The target was a Roadblock/LAMTOR2 domain-containing protein from Gammaproteobacteria, possibly a single domain of it, with this sequence: MQLDDLKQKILTIANKEYPGVALIEFEDNKIVSLSEYDIEDVIKALTELQDNAFLINAIRIGTDQTVSFGHLEITAKGRSFLK

The starting binder was a nanobody of 119 residues: QVQLQESGGGLVQPGGSLRLSCAASGFTSSIWYMYWVRQAPEKGLEWVSTINLDDGSTYYKDSVKGRFTVSRDNAKNTLYLQMNSLKPEDAAQYYCATYAGGYISRLYRGQGTQVTVSS

Computed backbone of the complex, before any changes:
Amino acid sequence: MQLDDLKQKILTIANKEYPGVALIEFEDNKIVSLSEYDIEDVIKALTELQDNAFLINAIRIGTDQTVSFGHLEITAKGRSFLK
Amino acid sequence: QVQLQESGGGLVQPGGSLRLSCAASGFTSSIWYMYWVRQAPEKGLEWVSTINLDDGSTYYKDSVKGRFTVSRDNAKNTLYLQMNSLKPEDAAQYYCATYAGGYISRLYRGQGTQVTVSS
């Protein structure tokens, strides 16, 4: 998996809190630490990072298509990919 | 409308204990996690603990493991943080938090409750 700028920024935020977790905070329909990105792009990036096991517990899409955010918890795989 | 109200803070001596409560109301049924976070003066929010509402799993910041316990009373819709062996570095405004809301959930937190540890 190649990391675009958004995915790399997400992993960097999560890694800063390692071994803890980073919370996603909202302001004006944007995520504060990722305010230059549309929320839909962030949702896609989180989903891809989680599906590829770079993050865990970050996002859940319910059967009703409701998007629930958890927290940013980077895995060992995600940390090794960050150089 | 989602409302969170923290209580149970106060002044304790080092080594003392406090039990924080978080009364929650106005939720939809889509709550996945609840969190305790804290903020000391001139510092950012610090994650303290997490409880997974689906399976009851709990997670803690390393510096509080073995001293803090998060728990939940489903019947009263209340989250607790039992804090033992308190240290001066634990002094902060404590908040409970959760993601809730419509199509895309948002982080909600209450007004907080102050924990002060005096020497």

Numbering runs sequentially along each chain, without an antibody scheme. The site on the target included strand residues I59, R60 and V67 to F69, with loop residues G20, V21, L23 to F26, N57, G70 and H71. It offered hydrophobic side chains alongside polar groups and accessible backbone. All structures and effects on binding described here were computed, so they are plausible guesses and not measurements. Each trial mutated the best design so far, called the template, and was compared with it.

The first trial made Y35W in CDR1, where the tyrosine touched target L23 and hydrogen-bonded to H71. The variant showed essentially unchanged predicted binding and was not kept. Tryptophan still met L23 but lost H71, while binder Y59 picked up target H71 and E73, perhaps in compensation.

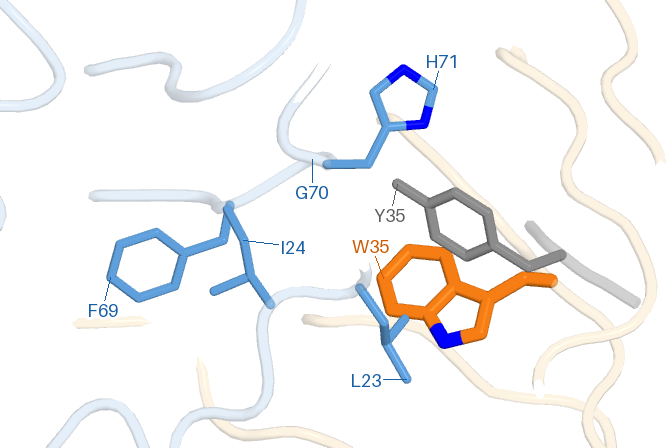
Y35W is shown near target L23 and H71, with the old side chain gray, the new one orange and target residues blue. Dashes in these pictures mark polar contacts in a single prediction; the description keeps to bonds found in a majority of the models.

Next, D54Y replaced a CDR2 aspartate that formed a salt bridge with target R60. Modelled binding stayed about level, and the template stood. The tyrosine found no steady partner, which suggested that the salt bridge was dispensable.

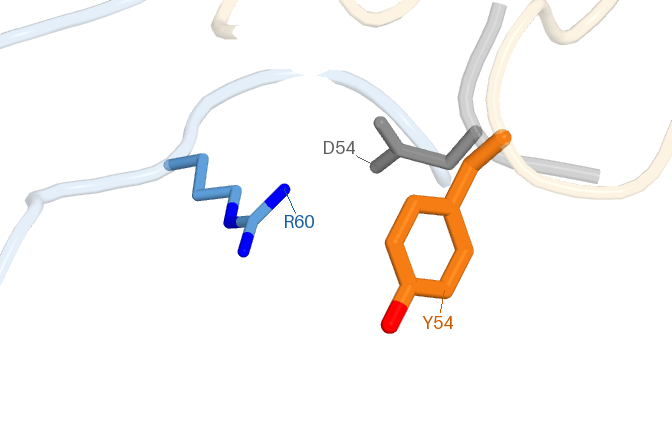
D54Y is shown beside target R60.

Trial 3 combined Y99L and L107W in CDR3. Binder Y99 lay against target I24, F69 and G70 and hydrogen-bonded to the backbone of I24 and G70, while binder L107 touched target E25. The model estimated that the pair diminished binding. It could not place the variant reliably, so lost hydrogen bonds and added bulk were both possible causes.

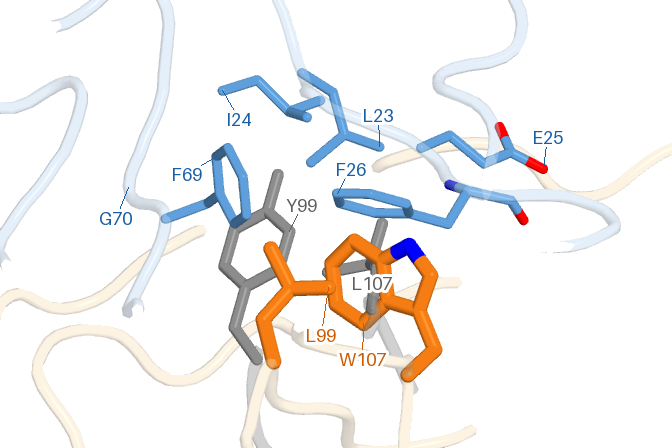
Y99L and L107W are shown with target I24, E25, F69 and G70.

R106I changed a CDR3 arginine that only grazed target F26. Modeling suggested that the binder roughly retained its affinity, and the template was left alone. Isoleucine settled against the F26 ring, a reasonable hydrophobic match that apparently added little.

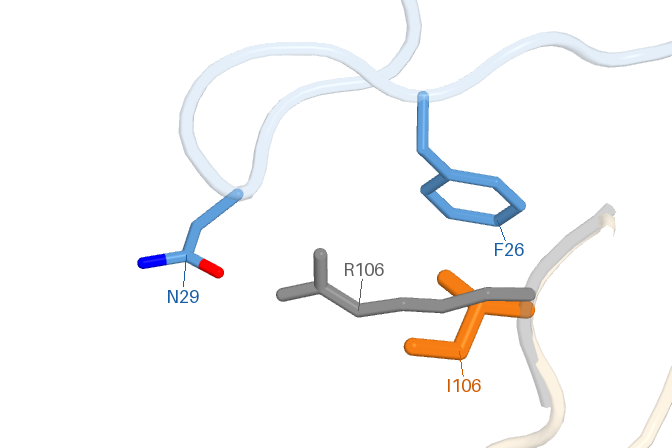
R106I is shown near target F26 and N29.

Trial 5 paired Y35F, at the tyrosine contacting target L23 and H71, with D54S, at the salt bridge to target R60. With both in place, the target was predicted to be engaged about as well as by the template, and neither was kept. The binder shifted, with its F35 meeting target G70 and its S54 hydrogen-bonding to target R60. The rearrangement may have offset the missing tyrosine hydroxyl.

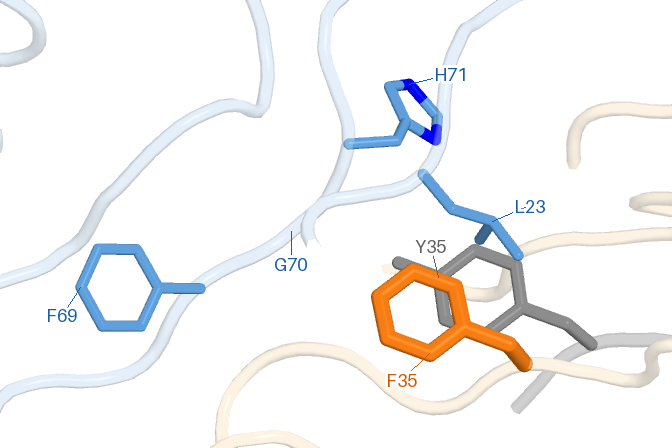
Y35F is shown with target L23, G70 and H71.

Y33K and Y99V came next. In CDR1, Y33 hydrogen-bonded to target N57 and touched H71, while binder Y99 contacted target I24, F69 and G70. In predicted binding, the pair was a step backward. No dependable arrangement of the complex emerged. Removing both aromatic rings plausibly cost packing, but neither mutation could be singled out.

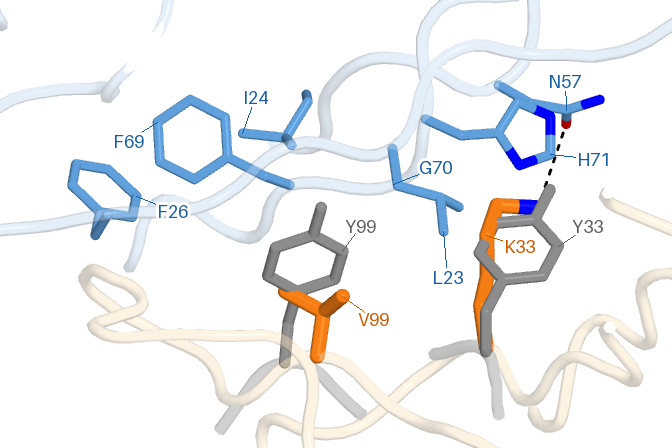
Y99V and Y33K are shown with target I24, N57, F69 and H71.

Trial 7 made W32E in CDR1, where the tryptophan spread across target N57, I59, R60, F69 and G70. The variant showed about the same computed binding and was set aside. Glutamate took over the salt bridge to R60 from binder D54, and binder K61 paired with target E17. These charge pairs may have made up for the lost aromatic surface.

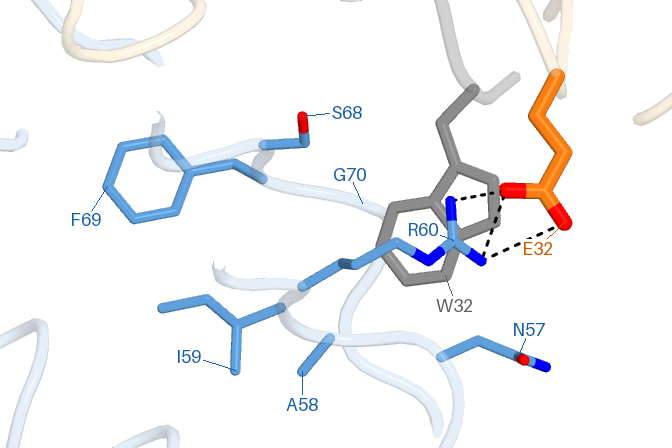
W32E is shown against target N57, I59, R60 and F69.

Y99M then replaced the CDR3 tyrosine that leaned on target F69 and bonded to the backbone of I24 and G70. Predicted binding held roughly level, so the template was unchanged. Methionine kept only the F69 contact. A flexible hydrophobic side chain seemed an adequate substitute, even without the hydrogen bonds.

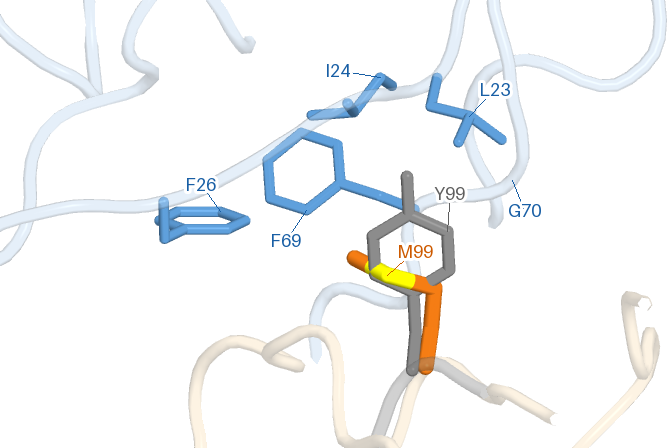
Y99M is shown among target I24, F26, F69 and G70.

Trial 9 joined Y99R, at that same tyrosine, with S105Y. Binder S105, also in CDR3, paired its backbone with target V67 and made further hydrogen bonds to the backbone of V67 and F69. The model estimated that these mutations weakened binding, and it left the binder's position uncertain. A charge in hydrophobic surroundings or a large ring beside the target strand could have been responsible.

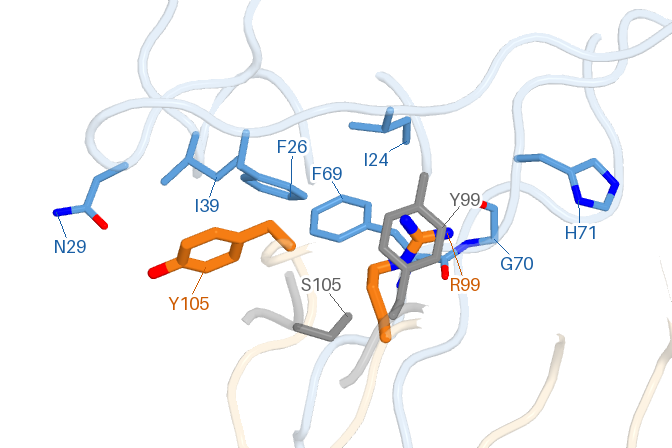
Y99R and S105Y are laid onto the earlier design's pose near target I24, F26 and F69.

D54S was next combined with L107P, altering the binder's salt bridge to target R60 and its contact with target E25. Modeling suggested that the binder lost affinity, and no trustworthy contacts could be read. Because D54S had been tolerated alongside Y35F, suspicion fell on proline, which restricts the backbone and might have distorted CDR3, though it was not tested alone.

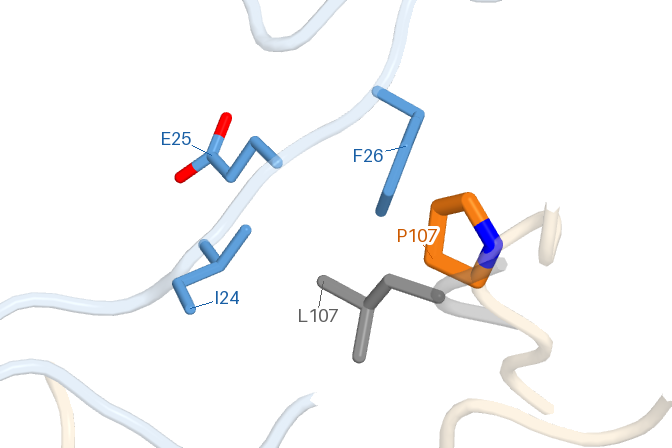
L107P is shown beside target I24, E25 and F26.

Trial 11 made Y35F and I104Y. Binder Y35 contacted target L23 and H71, and I104 in CDR3 nestled among target F26, I43 and F69. With this pair in place, the target was expected to be engaged less well than by the template. The binding mode was unresolved. Tyrosine may have been too large or polar for the isoleucine's niche, although Y35F could have contributed.

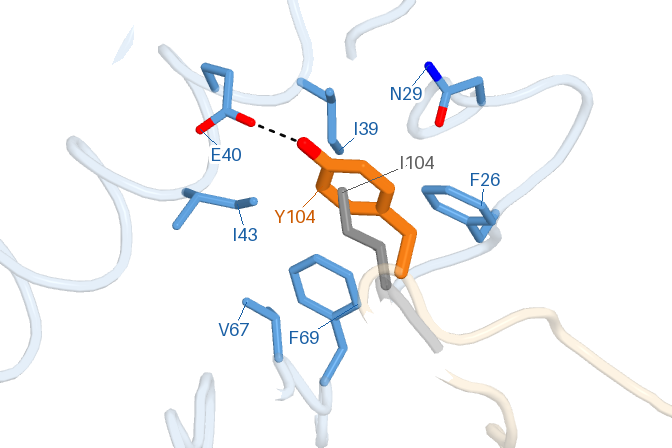
I104Y is shown among target F26, I43, V67 and F69.

W32E returned together with S105G, changing the tryptophan that covered target I59, R60 and their neighbors and the serine bonded to target V67 and F69. In modelled binding, this was a setback, and the complex could not be assembled with confidence. Since W32E alone had been neutral, the likely cause was glycine loosening the strand pairing, either by itself or on top of the tryptophan's loss.

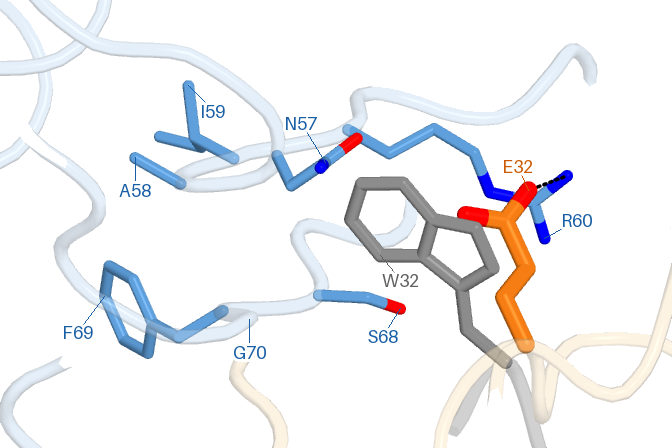
W32E is shown near target I59, R60, F69 and G70.

Trial 13 introduced Y99D and Y103R in CDR3. Binder Y99 sat against target I24, F69 and G70, while binder Y103 shared a backbone hydrogen bond with target V67. The variant showed reduced predicted binding, with no reliable placement. Burying aspartate near hydrophobic groups and backbone carbonyls would probably be costly, but the arginine's share was unknown.

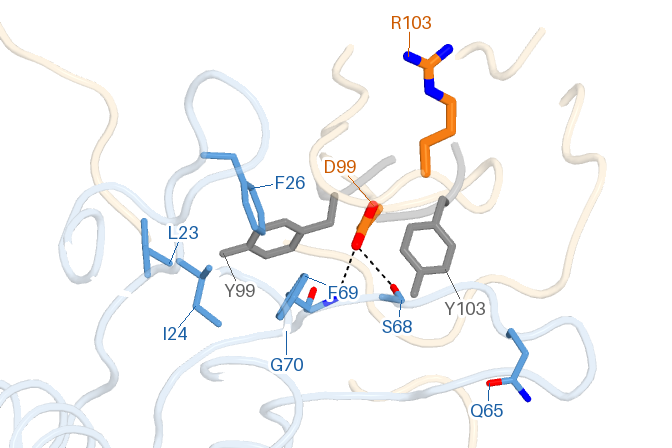
Y99D and Y103R are shown with target I24, Q65, S68 and F69.

The template, still the starting design, then received T50H and Y99M. In CDR2, T50 only brushed target H71, while binder Y99 held its contacts with target I24, F69 and G70. Predicted binding rose sharply, and the variant became the template.

Binder H50 reached target V21 and H71, and binder M99 lay against target I24, F26 and F69. The framework joined in, with its V37 and L45 meeting target L23, and L45 also touching target E25. As Y99M alone had been neutral, the gain probably came from histidine filling space that threonine left open, possibly with help from the methionine.

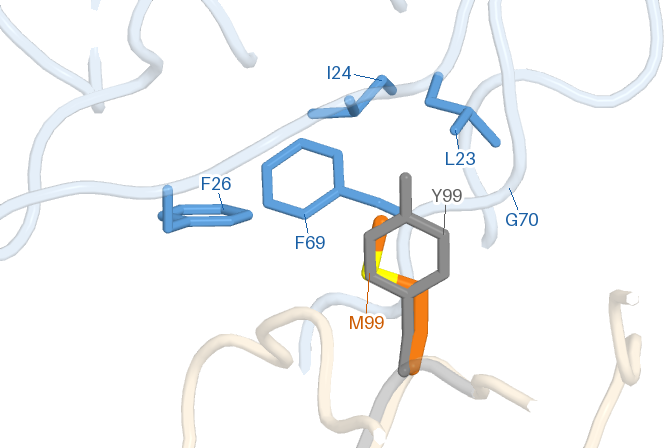
Y99M is shown with target L23, I24, F26 and F69.

On this template, S105K replaced the serine bonded to the backbone of target V67 and F69. The model estimated little change in binding, and the mutation was not adopted. Lysine preserved the backbone pairing with V67 and lay along target T66 and S68. That pairing uses main-chain atoms, which may explain why a longer side chain was tolerated.

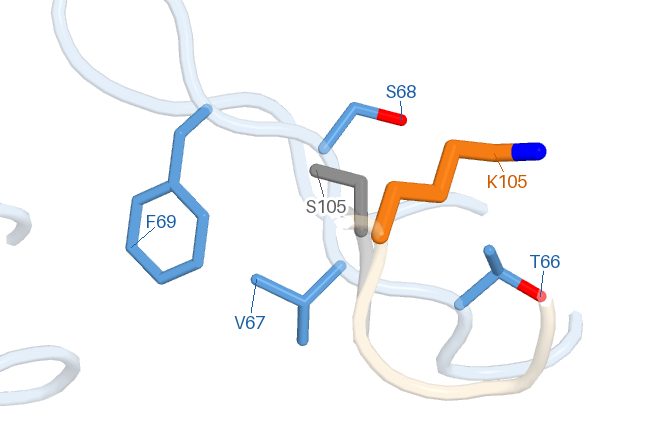
S105K is shown along target T66, V67, S68 and F69.

Trial 16 applied W32E to the same template, in which the tryptophan covered target N57 to R60, F69 and G70. Modeling suggested that affinity was about maintained, and the tryptophan stayed. Glutamate again displaced binder D54 as the partner of target R60, while binder K61 and D62 reached target E17 and P19, respectively. Packing seemed once more to have been traded evenly for other contacts.

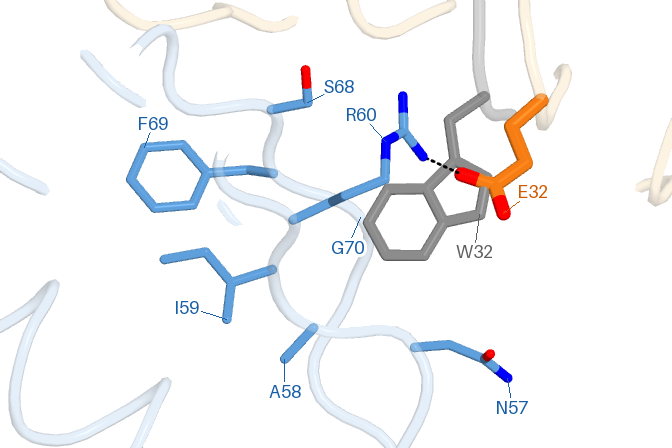
W32E is shown with target N57, A58, I59 and R60.

Y35F was then paired with R106S. Binder Y35 now hydrogen-bonded to the target's G70 backbone as well as H71 and touched L23, while binder R106 rested on target F26. With these mutations, the target was predicted to be engaged far worse than by the template. No credible geometry was available to explain it. The hydroxyl may have mattered more in this template, but shortening the arginine could also have hurt.

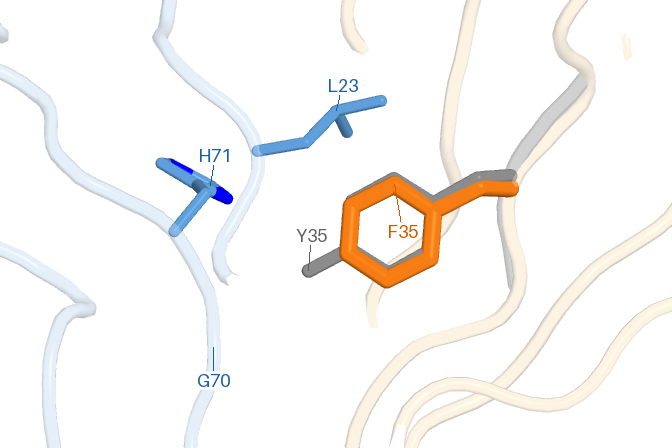
Y35F is shown beside target L23, G70 and H71.

Trial 18 made Y33F, removing the hydroxyl from the CDR1 tyrosine that hydrogen-bonded to target N57 and touched H71. In computed binding, this was an improvement, and it was carried forward. Phenylalanine gave up the hydrogen bond, stayed against N57 and H71, and added target G70. The ring was apparently the useful part, and it may have seated better without a polar tip.

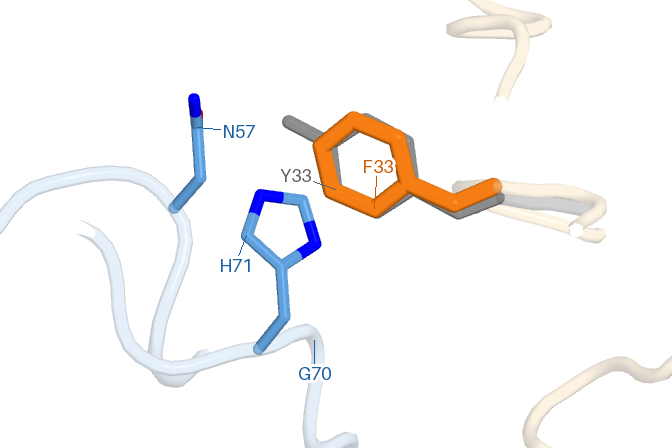
Y33F is shown with target N57, G70 and H71.

M99H and S105N followed in CDR3. Binder M99 touched target I24 and F69, while binder S105 bonded to the backbone of target V67 and F69. The variant showed improved predicted binding and became the template.

Histidine hydrogen-bonded to the backbone of target I24 and F69 while lying against F69 and G70. Asparagine kept the pairing with target V67, lost the serine's bond to F69, and both touched and hydrogen-bonded to S68. Each plausibly satisfied polar groups on the target, but their contributions could not be separated.

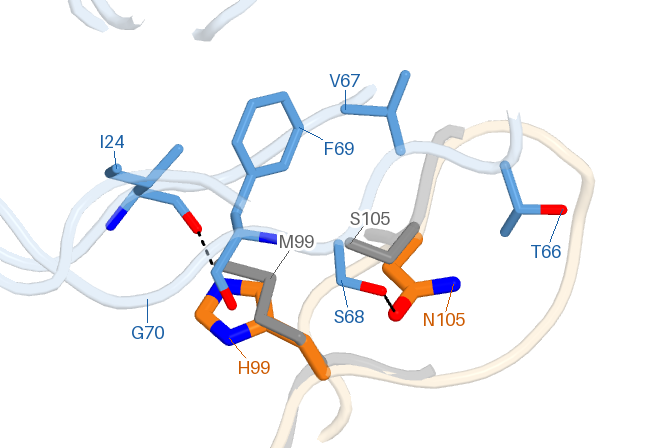
S105N and M99H are shown with target I24, V67, S68 and F69.

That design was the best overall. It carried Y33F, T50H, Y99H and S105N, had a confidently modelled interface, and was predicted to bind far better than the start. Its sequence was: QVQLQESGGGLVQPGGSLRLSCAASGFTSSIWFMYWVRQAPEKGLEWVSHINLDDGSTYYKDSVKGRFTVSRDNAKNTLYLQMNSLKPEDAAQYYCATHAGGYINRLYRGQGTQVTVSS

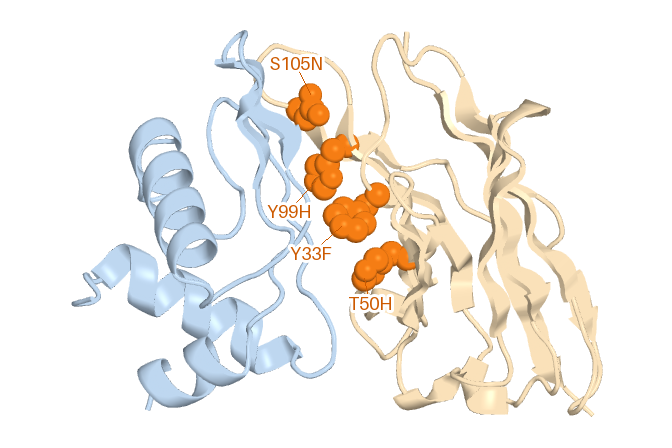
The whole final complex is shown with the target pale blue, the binder pale orange and the side chains that differ from the start as orange spheres.

Against this target, the predictions favored a binder that set aromatic rings around target N57, G70 and H71. Phenylalanine suited binder position 33, and tyrosine at 35 supplied both packing and hydrogen bonds. Histidine at 50, spanning target V21 and H71, was part of the largest predicted gain. Framework residues V37 and W47 extended the interface over target L23, G20 and V21. Near target R60 there was more freedom, since binder W32 or D54 could be replaced with little predicted effect.

In CDR3, the predictions favored backbone pairing from positions 103 and 105 to target V67, with a hydrophobic isoleucine at 104 against target F26 and F69. Position 99 accepted tyrosine or methionine, and the best design combined histidine there, bonding to the target backbone, with asparagine at 105, bonding to target S68.

The predictions disfavored variants with a charged or branched aliphatic residue at binder position 99, lysine at 33, arginine at 103, tyrosine at 104, glycine or tyrosine at 105, or proline or tryptophan at 107, as well as Y35F together with R106S. All of those losses came from paired mutations, so they argued for avoiding the combinations and for treating each individual substitution with caution.